The nanobody covered a patch of helices, neighbouring loops and strand residues on its target, a DUF1801 domain-containing protein from an Actinomycetes bacterium. All structures and binding effects described here were computed, and none is an experimental result.

Target sequence: MTVIDDFLVGVKEPQRSVLLELRKVILEFIPDAEECISYNLPCFKVDGKGIAGFDAYKNHNSYFPFSGHVFQELTSELEGYTFTKGSLHFSKDECLPRDLVKRLIEVRLAQAF

Starting nanobody: QVQLVESGGGLVQAGGSLRLACIASGRIRILYAVAWFRQAPGKEREFVAAIRLSGGSTYYGESVKGRFTISRDNAKNTVYLQMNRLKPEDTAVYFCAADLMVRDTYNRPSYYPFWGQGTQVTVSS

Residues were numbered sequentially along each chain, without an antibody numbering scheme. In the starting model, the binder's CDR1 met the target loops around D32, D47 and F113, while CDR3 lay against target F29 and the helix spanning R98 to L109. Every change was made in the binder, and each mutant was compared with the parent, the best design up to that point.

The mutant R27->H, R103->Y was predicted to bind far worse than the starting design. Binder R27 in CDR1 had formed a salt bridge with target D47, and R103 in CDR3 another with target E106. The mutant could not be placed reliably, plausibly because neither largely neutral ring could replace a positive charge beside a carboxylate.

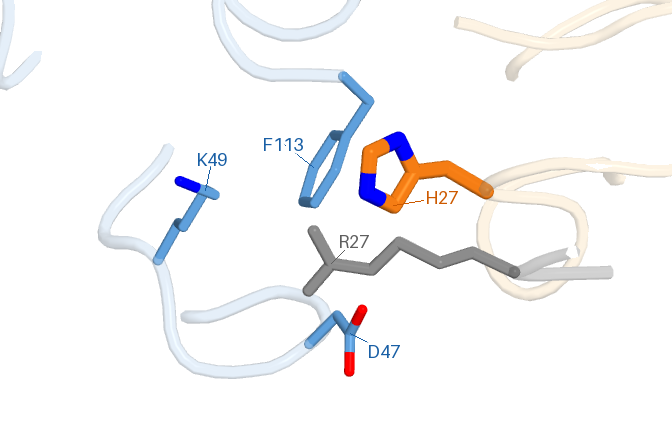
R27->H near target D47, K49 and F113, with the old side chain gray, the new one orange and target residues blue. The close-ups each come from a single predicted structure, whose polar contacts are dashed; the discussion ignores those that don't recur across predictions.

With G55->S, L100->M and P113->F, the nanobody was expected to be a stronger binder, and it became the parent. In CDR3, the new F113 rested against target L109 and A110, where proline had made no lasting contact. M100 kept the leucine's contacts with target L109 and F113, S55 in CDR2 stayed clear, and R27 lost contact with target F113. Added hydrophobic burial was a likely benefit, although no change was tested alone.

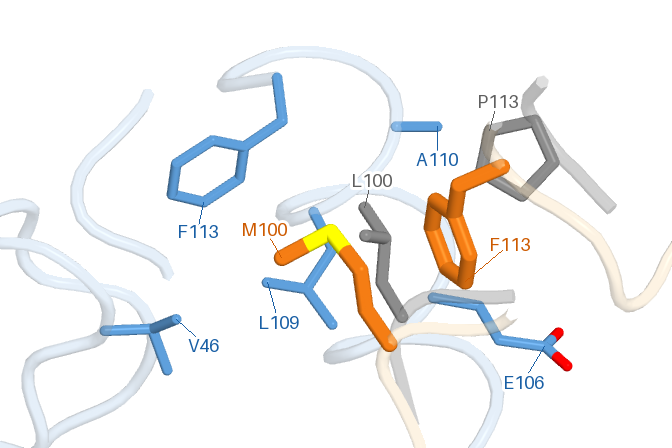
L100->M and P113->F beside target L109, A110 and F113.

Combining R27->K, Y32->R and F114->L gave far worse predicted binding. Binder Y32 in CDR1 had lain against target P31 and D32 and hydrogen-bonded to the latter, whereas F114 only grazed target F113. No dependable complex emerged, so keeping a positive charge at position 27 was not enough in this combination.

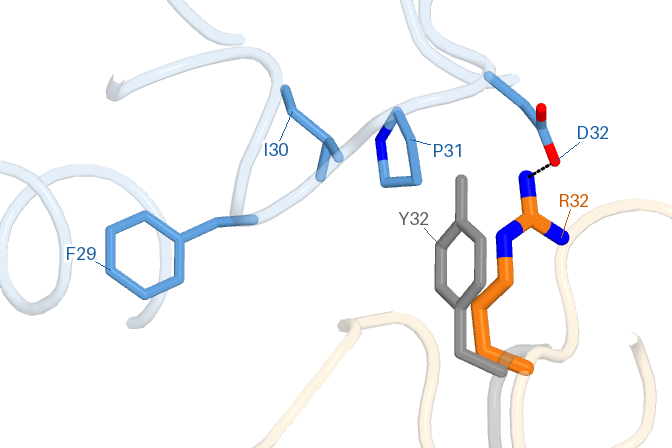
Y32->R beside target F29, I30, P31 and D32.

The mutant R27->G, Y32->L, R103->Y was expected to be a much weaker binder. It removed the side chains that paired with target D47 and E106, along with the tyrosine hydroxyl near target D32. Its position on the target was uncertain, and the losses could not be separated.

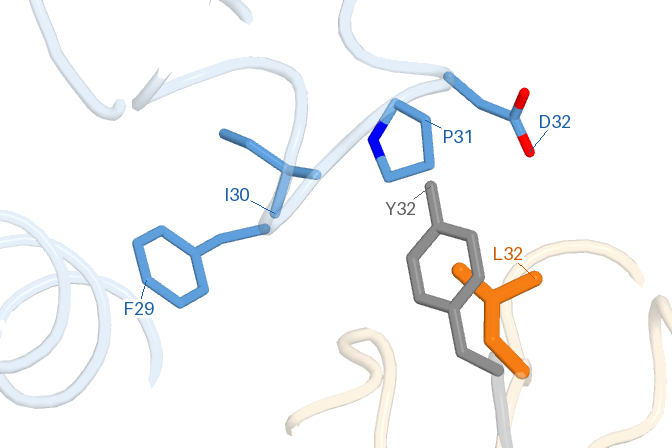
Y32->L near target P31 and D32, with the mutant overlaid on the parent's pose.

I30->D with Y32->K was predicted to bind far worse. Binder I30 had nestled against target D47 and F113; the aspartate touched target V46 but brought a negative charge close to D47. K32 gained a salt bridge with target D32, while M101 and R103 lost close contact with target K102 and E106, respectively. Repulsion and lost hydrophobic contact may have outweighed the new ion pair.

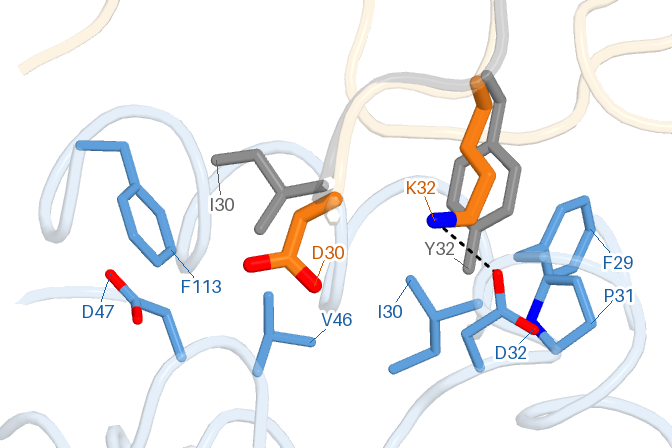
I30->D and Y32->K among target P31, D32, V46, D47 and F113.

Changing R27->F and D104->T produced a far weaker expected binder. The binder's salt bridges from R27 to target D47 and from D104 in CDR3 to target R98 were both impossible with these neutral replacements, which may explain why no convincing binding mode was found.

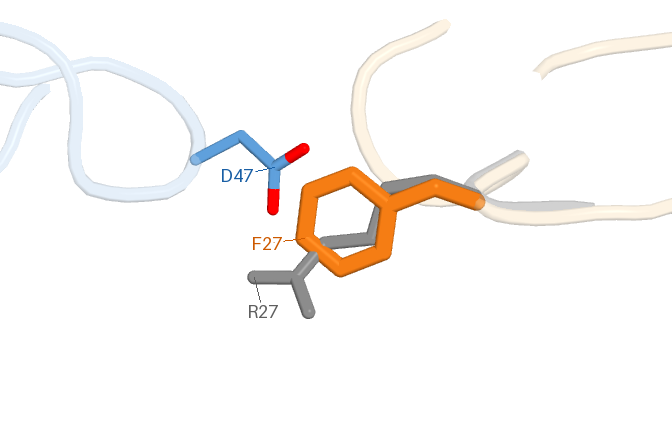
R27->F near target D47, with the mutant overlaid on the parent's pose.

For D104->S, Y111->P and F113->R, predicted binding was much worse. The mutant gave up the charge facing target R98 and a glancing contact with target E106, and it put a charged side chain where a ring had covered target L109 and A110. Any of these could have contributed to its poorly defined placement.

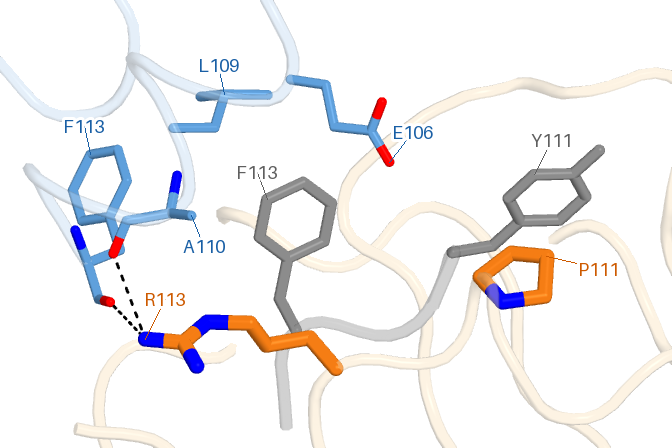
F113->R and Y111->P near target E106, L109, A110 and F113.

The mutant Y32->R, M101->L, D104->T was predicted to bind far worse, and it docked differently. Binder M101 in CDR3 had reached target F29, K102, I105, E106 and L109, but leucine retained only L109. R32 now skimmed target F113 and T104 skimmed target D32, away from the partners those positions had before. The parent's arrangement appeared to need at least one of the replaced side chains.

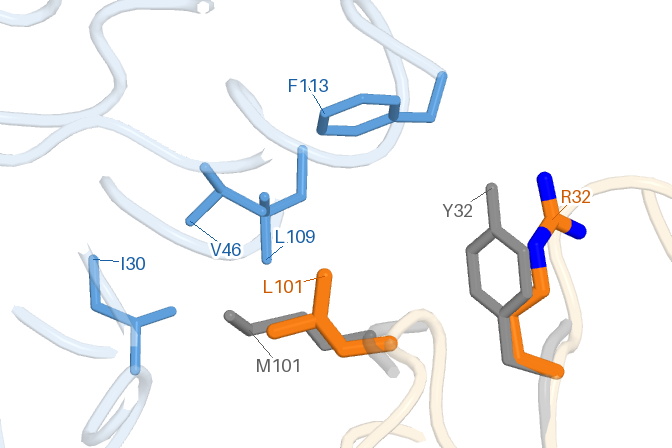
M101->L and Y32->R near target I30, V46, L109 and F113, with the parent overlaid on the mutant's pose.

I28->T with F113->H was expected to be a stronger binder and was carried forward. Neither residue at CDR1 position 28 held a contact with the target, and H113 touched target A110 but no longer L109. Binder R27 regained target F113, while R103 fitted less closely against target E106. These contacts did not explain the gain.

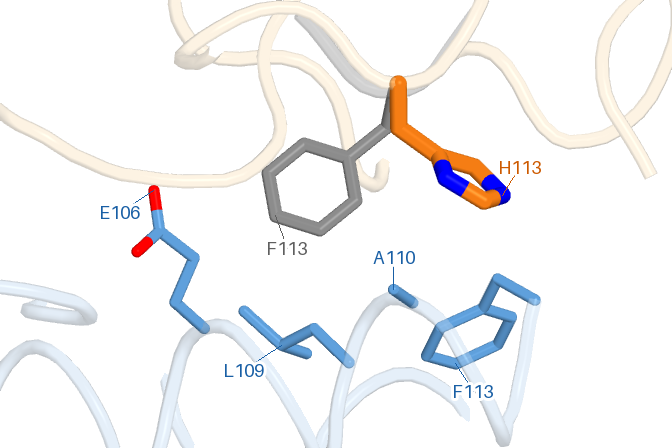
F113->H beside target E106, L109, A110 and F113.

Introducing R29->P, D104->L and S110->A made predicted binding far worse. In this parent, binder R29 in CDR1 formed its own salt bridge with target D47, D104 paired with target R98, and S110 brushed target E106. The mutant had no well-supported pose, consistent with losing charge pairs from both loops; proline may also have distorted CDR1.

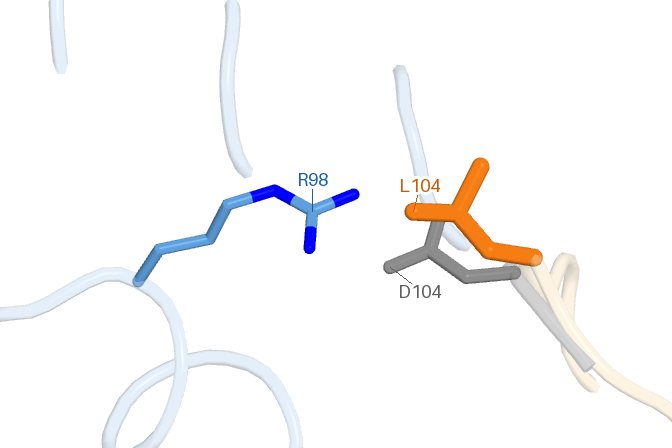
D104->L near target R98, with the mutant overlaid on the parent's pose.

The mutant Y32->L, V34->M, H113->F was predicted to bind better and became the new parent. The restored binder F113 lay against target E106, L109 and A110, and R103 closed on target E106 again. L32 lost the hydrogen bond to the target D32 backbone and only grazed that loop, M34 made no lasting contact, and V102 eased away from target F29. Fuller coverage of the helix may have helped. The tyrosine was evidently dispensable here, which pointed to the arginine losses in the earlier Y32->L mutant.

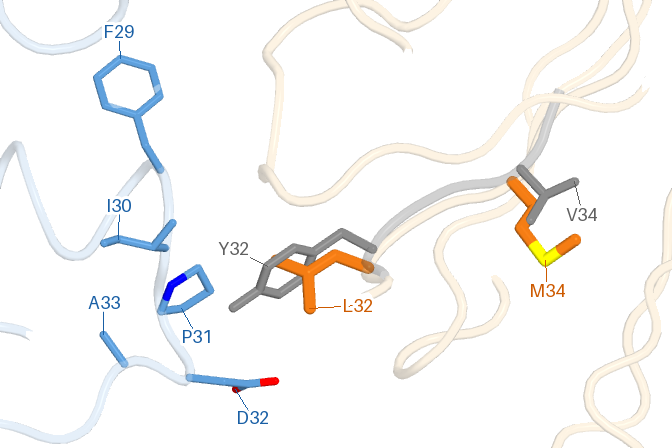
Y32->L and V34->M near target F29, I30, P31 and D32.

V102->I, R103->K and F113->L together gave a much weaker expected binder. I102 preserved the main-chain hydrogen bond to target F29 and the contact with P31, and K103 kept the salt bridge to target E106. L113, however, reached only target A110. Although L32 settled against target P31, binder R27, R29 and I30 lost contact with target F113, D47 and V46, respectively. Even chemically conservative changes seemed able to loosen the fit in the other loop.

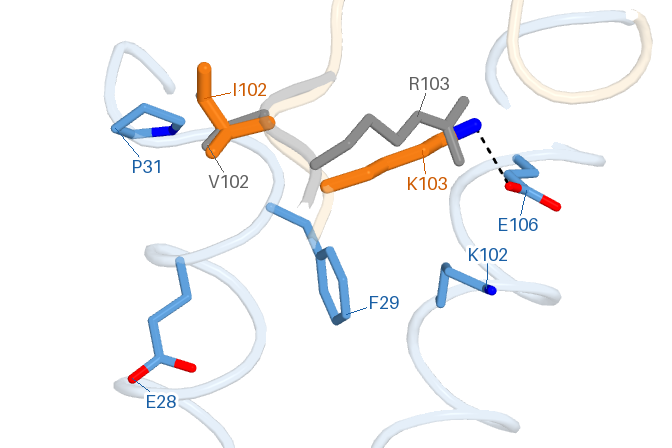
V102->I and R103->K beside target F29, P31, K102 and E106.

The mutant R29->K, M100->I, Y111->N was predicted to bind far worse. I100 still met target L109 and F113, but K29 did not sustain the salt bridge to target D47, and N111 left the surface. Binder M101 lost target K102 and binder F113 lost target E106, although V102 regained target F29. Arginine's longer reach and broader charged group may have suited D47 better.

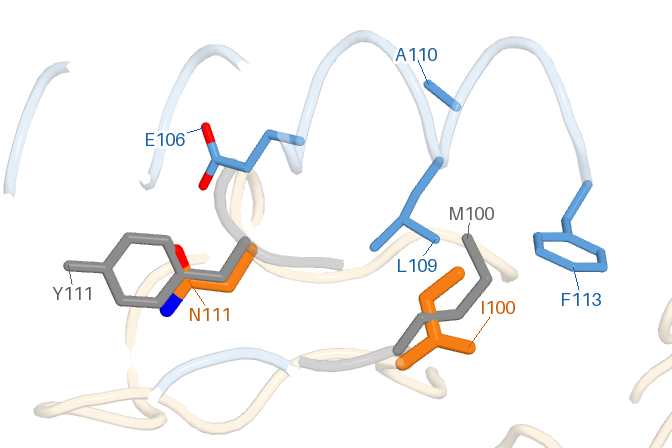
M100->I and Y111->N near target E106, L109, A110 and F113.

With M100->L, M101->I and N107->P, expected binding was far weaker. L100 kept the methionine's partners and P107 stayed off the target, but the shorter, branched I101 missed target K102 and I105. Binder D104 lost its salt bridge to target R98, and R103 lost close contact with target E106 while approaching the like-charged K102. The isoleucine or the proline may have shifted CDR3.

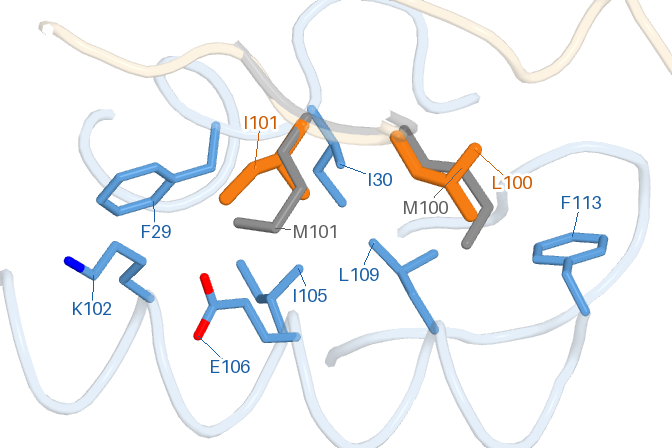
M101->I and M100->L among target F29, K102, I105, E106, L109 and F113.

M100->L with M101->L was predicted to bind much worse, and no trustworthy complex was obtained. The methionines had together covered target F29, I105, L109 and F113. Since the starting design had docked with L100, the likelier cause was position 101, where a flexible, unbranched chain may have been needed to fit between the target helices.

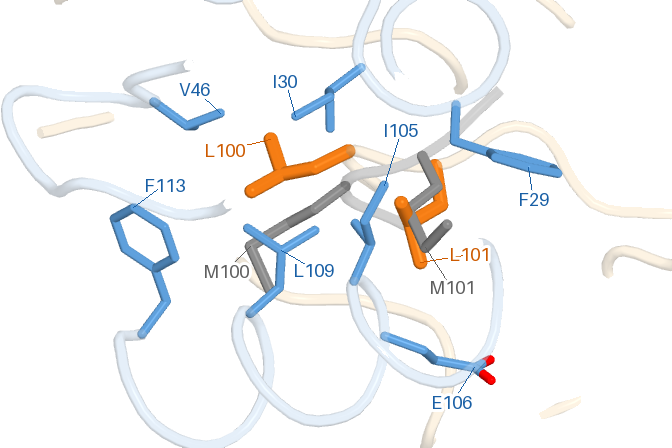
M101->L and M100->L near target F29, I105, L109 and F113.

The mutant L32->V, M101->H, F113->I was expected to be a far weaker binder. Binder L32 had made only light contact, but M101 and F113 had both covered the target helix around E106 and L109. A polar ring at 101 and a smaller, branched chain at 113 may have fitted poorly, though the docking was too uncertain to tell.

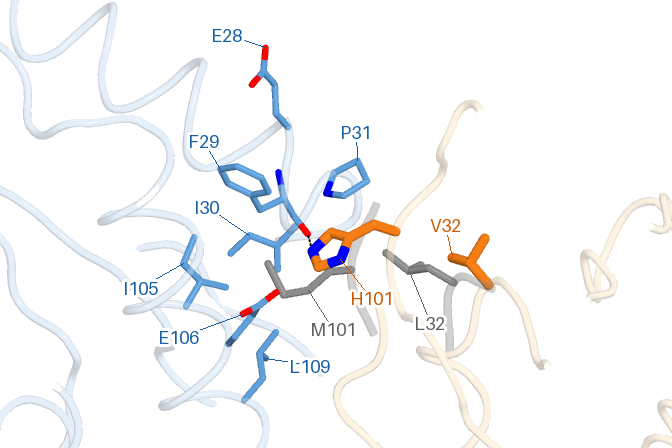
M101->H and L32->V near target F29, P31, I105 and L109.

R27->E, R103->I and Y111->N gave far worse predicted binding, with no settled placement. Glutamate reversed the charge facing target D47, and isoleucine removed the partner of target E106, while Y111 had only brushed that residue. Any attraction to nearby target K49 apparently did not compensate.

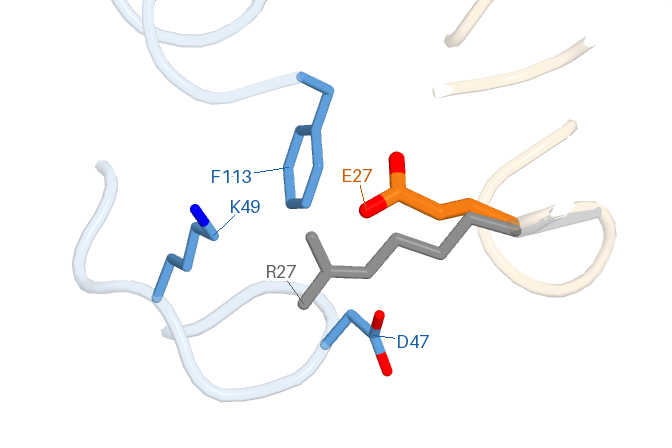
R27->E near target D47, K49 and F113, with the mutant overlaid on the parent's pose.

The best design was the parent obtained with Y32->L, V34->M and H113->F. Relative to the start it carried I28->T, Y32->L, V34->M, G55->S, L100->M and P113->F, and it was predicted to bind far better, with a confidently modelled interface.

Final nanobody: QVQLVESGGGLVQAGGSLRLACIASGRTRILLAMAWFRQAPGKEREFVAAIRLSSGSTYYGESVKGRFTISRDNAKNTVYLQMNRLKPEDTAVYFCAADMMVRDTYNRPSYYFFWGQGTQVTVSS

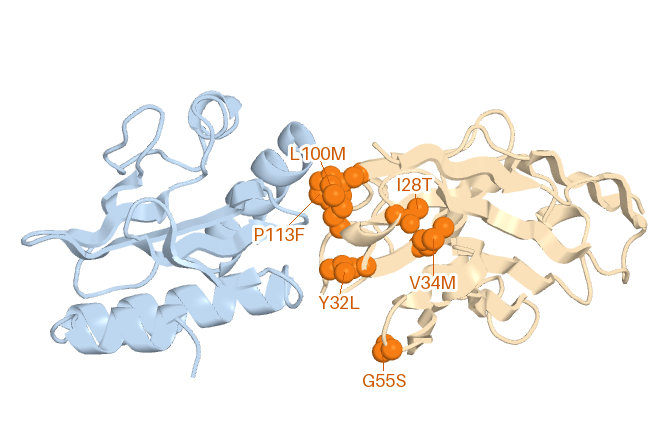
The final complex, with the target pale blue, the binder pale orange and side chains differing from the start as orange spheres.

On this target, the predictions favored a hydrophobic centre bordered by complementary charges. The centre comprised binder M101 against target F29, I105 and L109, M100 against target L109 and F113, and an aromatic ring at binder position 113 over target A110. Binder V102 added a backbone hydrogen bond to target F29, and I30 covered target V46 and F113. At the border, the models favored binder R27 and R29 facing target D47, R103 facing target E106, and D104 facing target R98, while binder position 32 did not require its hydrogen bonds.

The predictions disfavored neutralizing those charges, placing an acid near target D47, replacing binder M101 with a branched chain or histidine, and putting an aliphatic or charged side chain in place of the ring at binder position 113. Because every mutant combined changes, these preferences remained inferences from recurring patterns.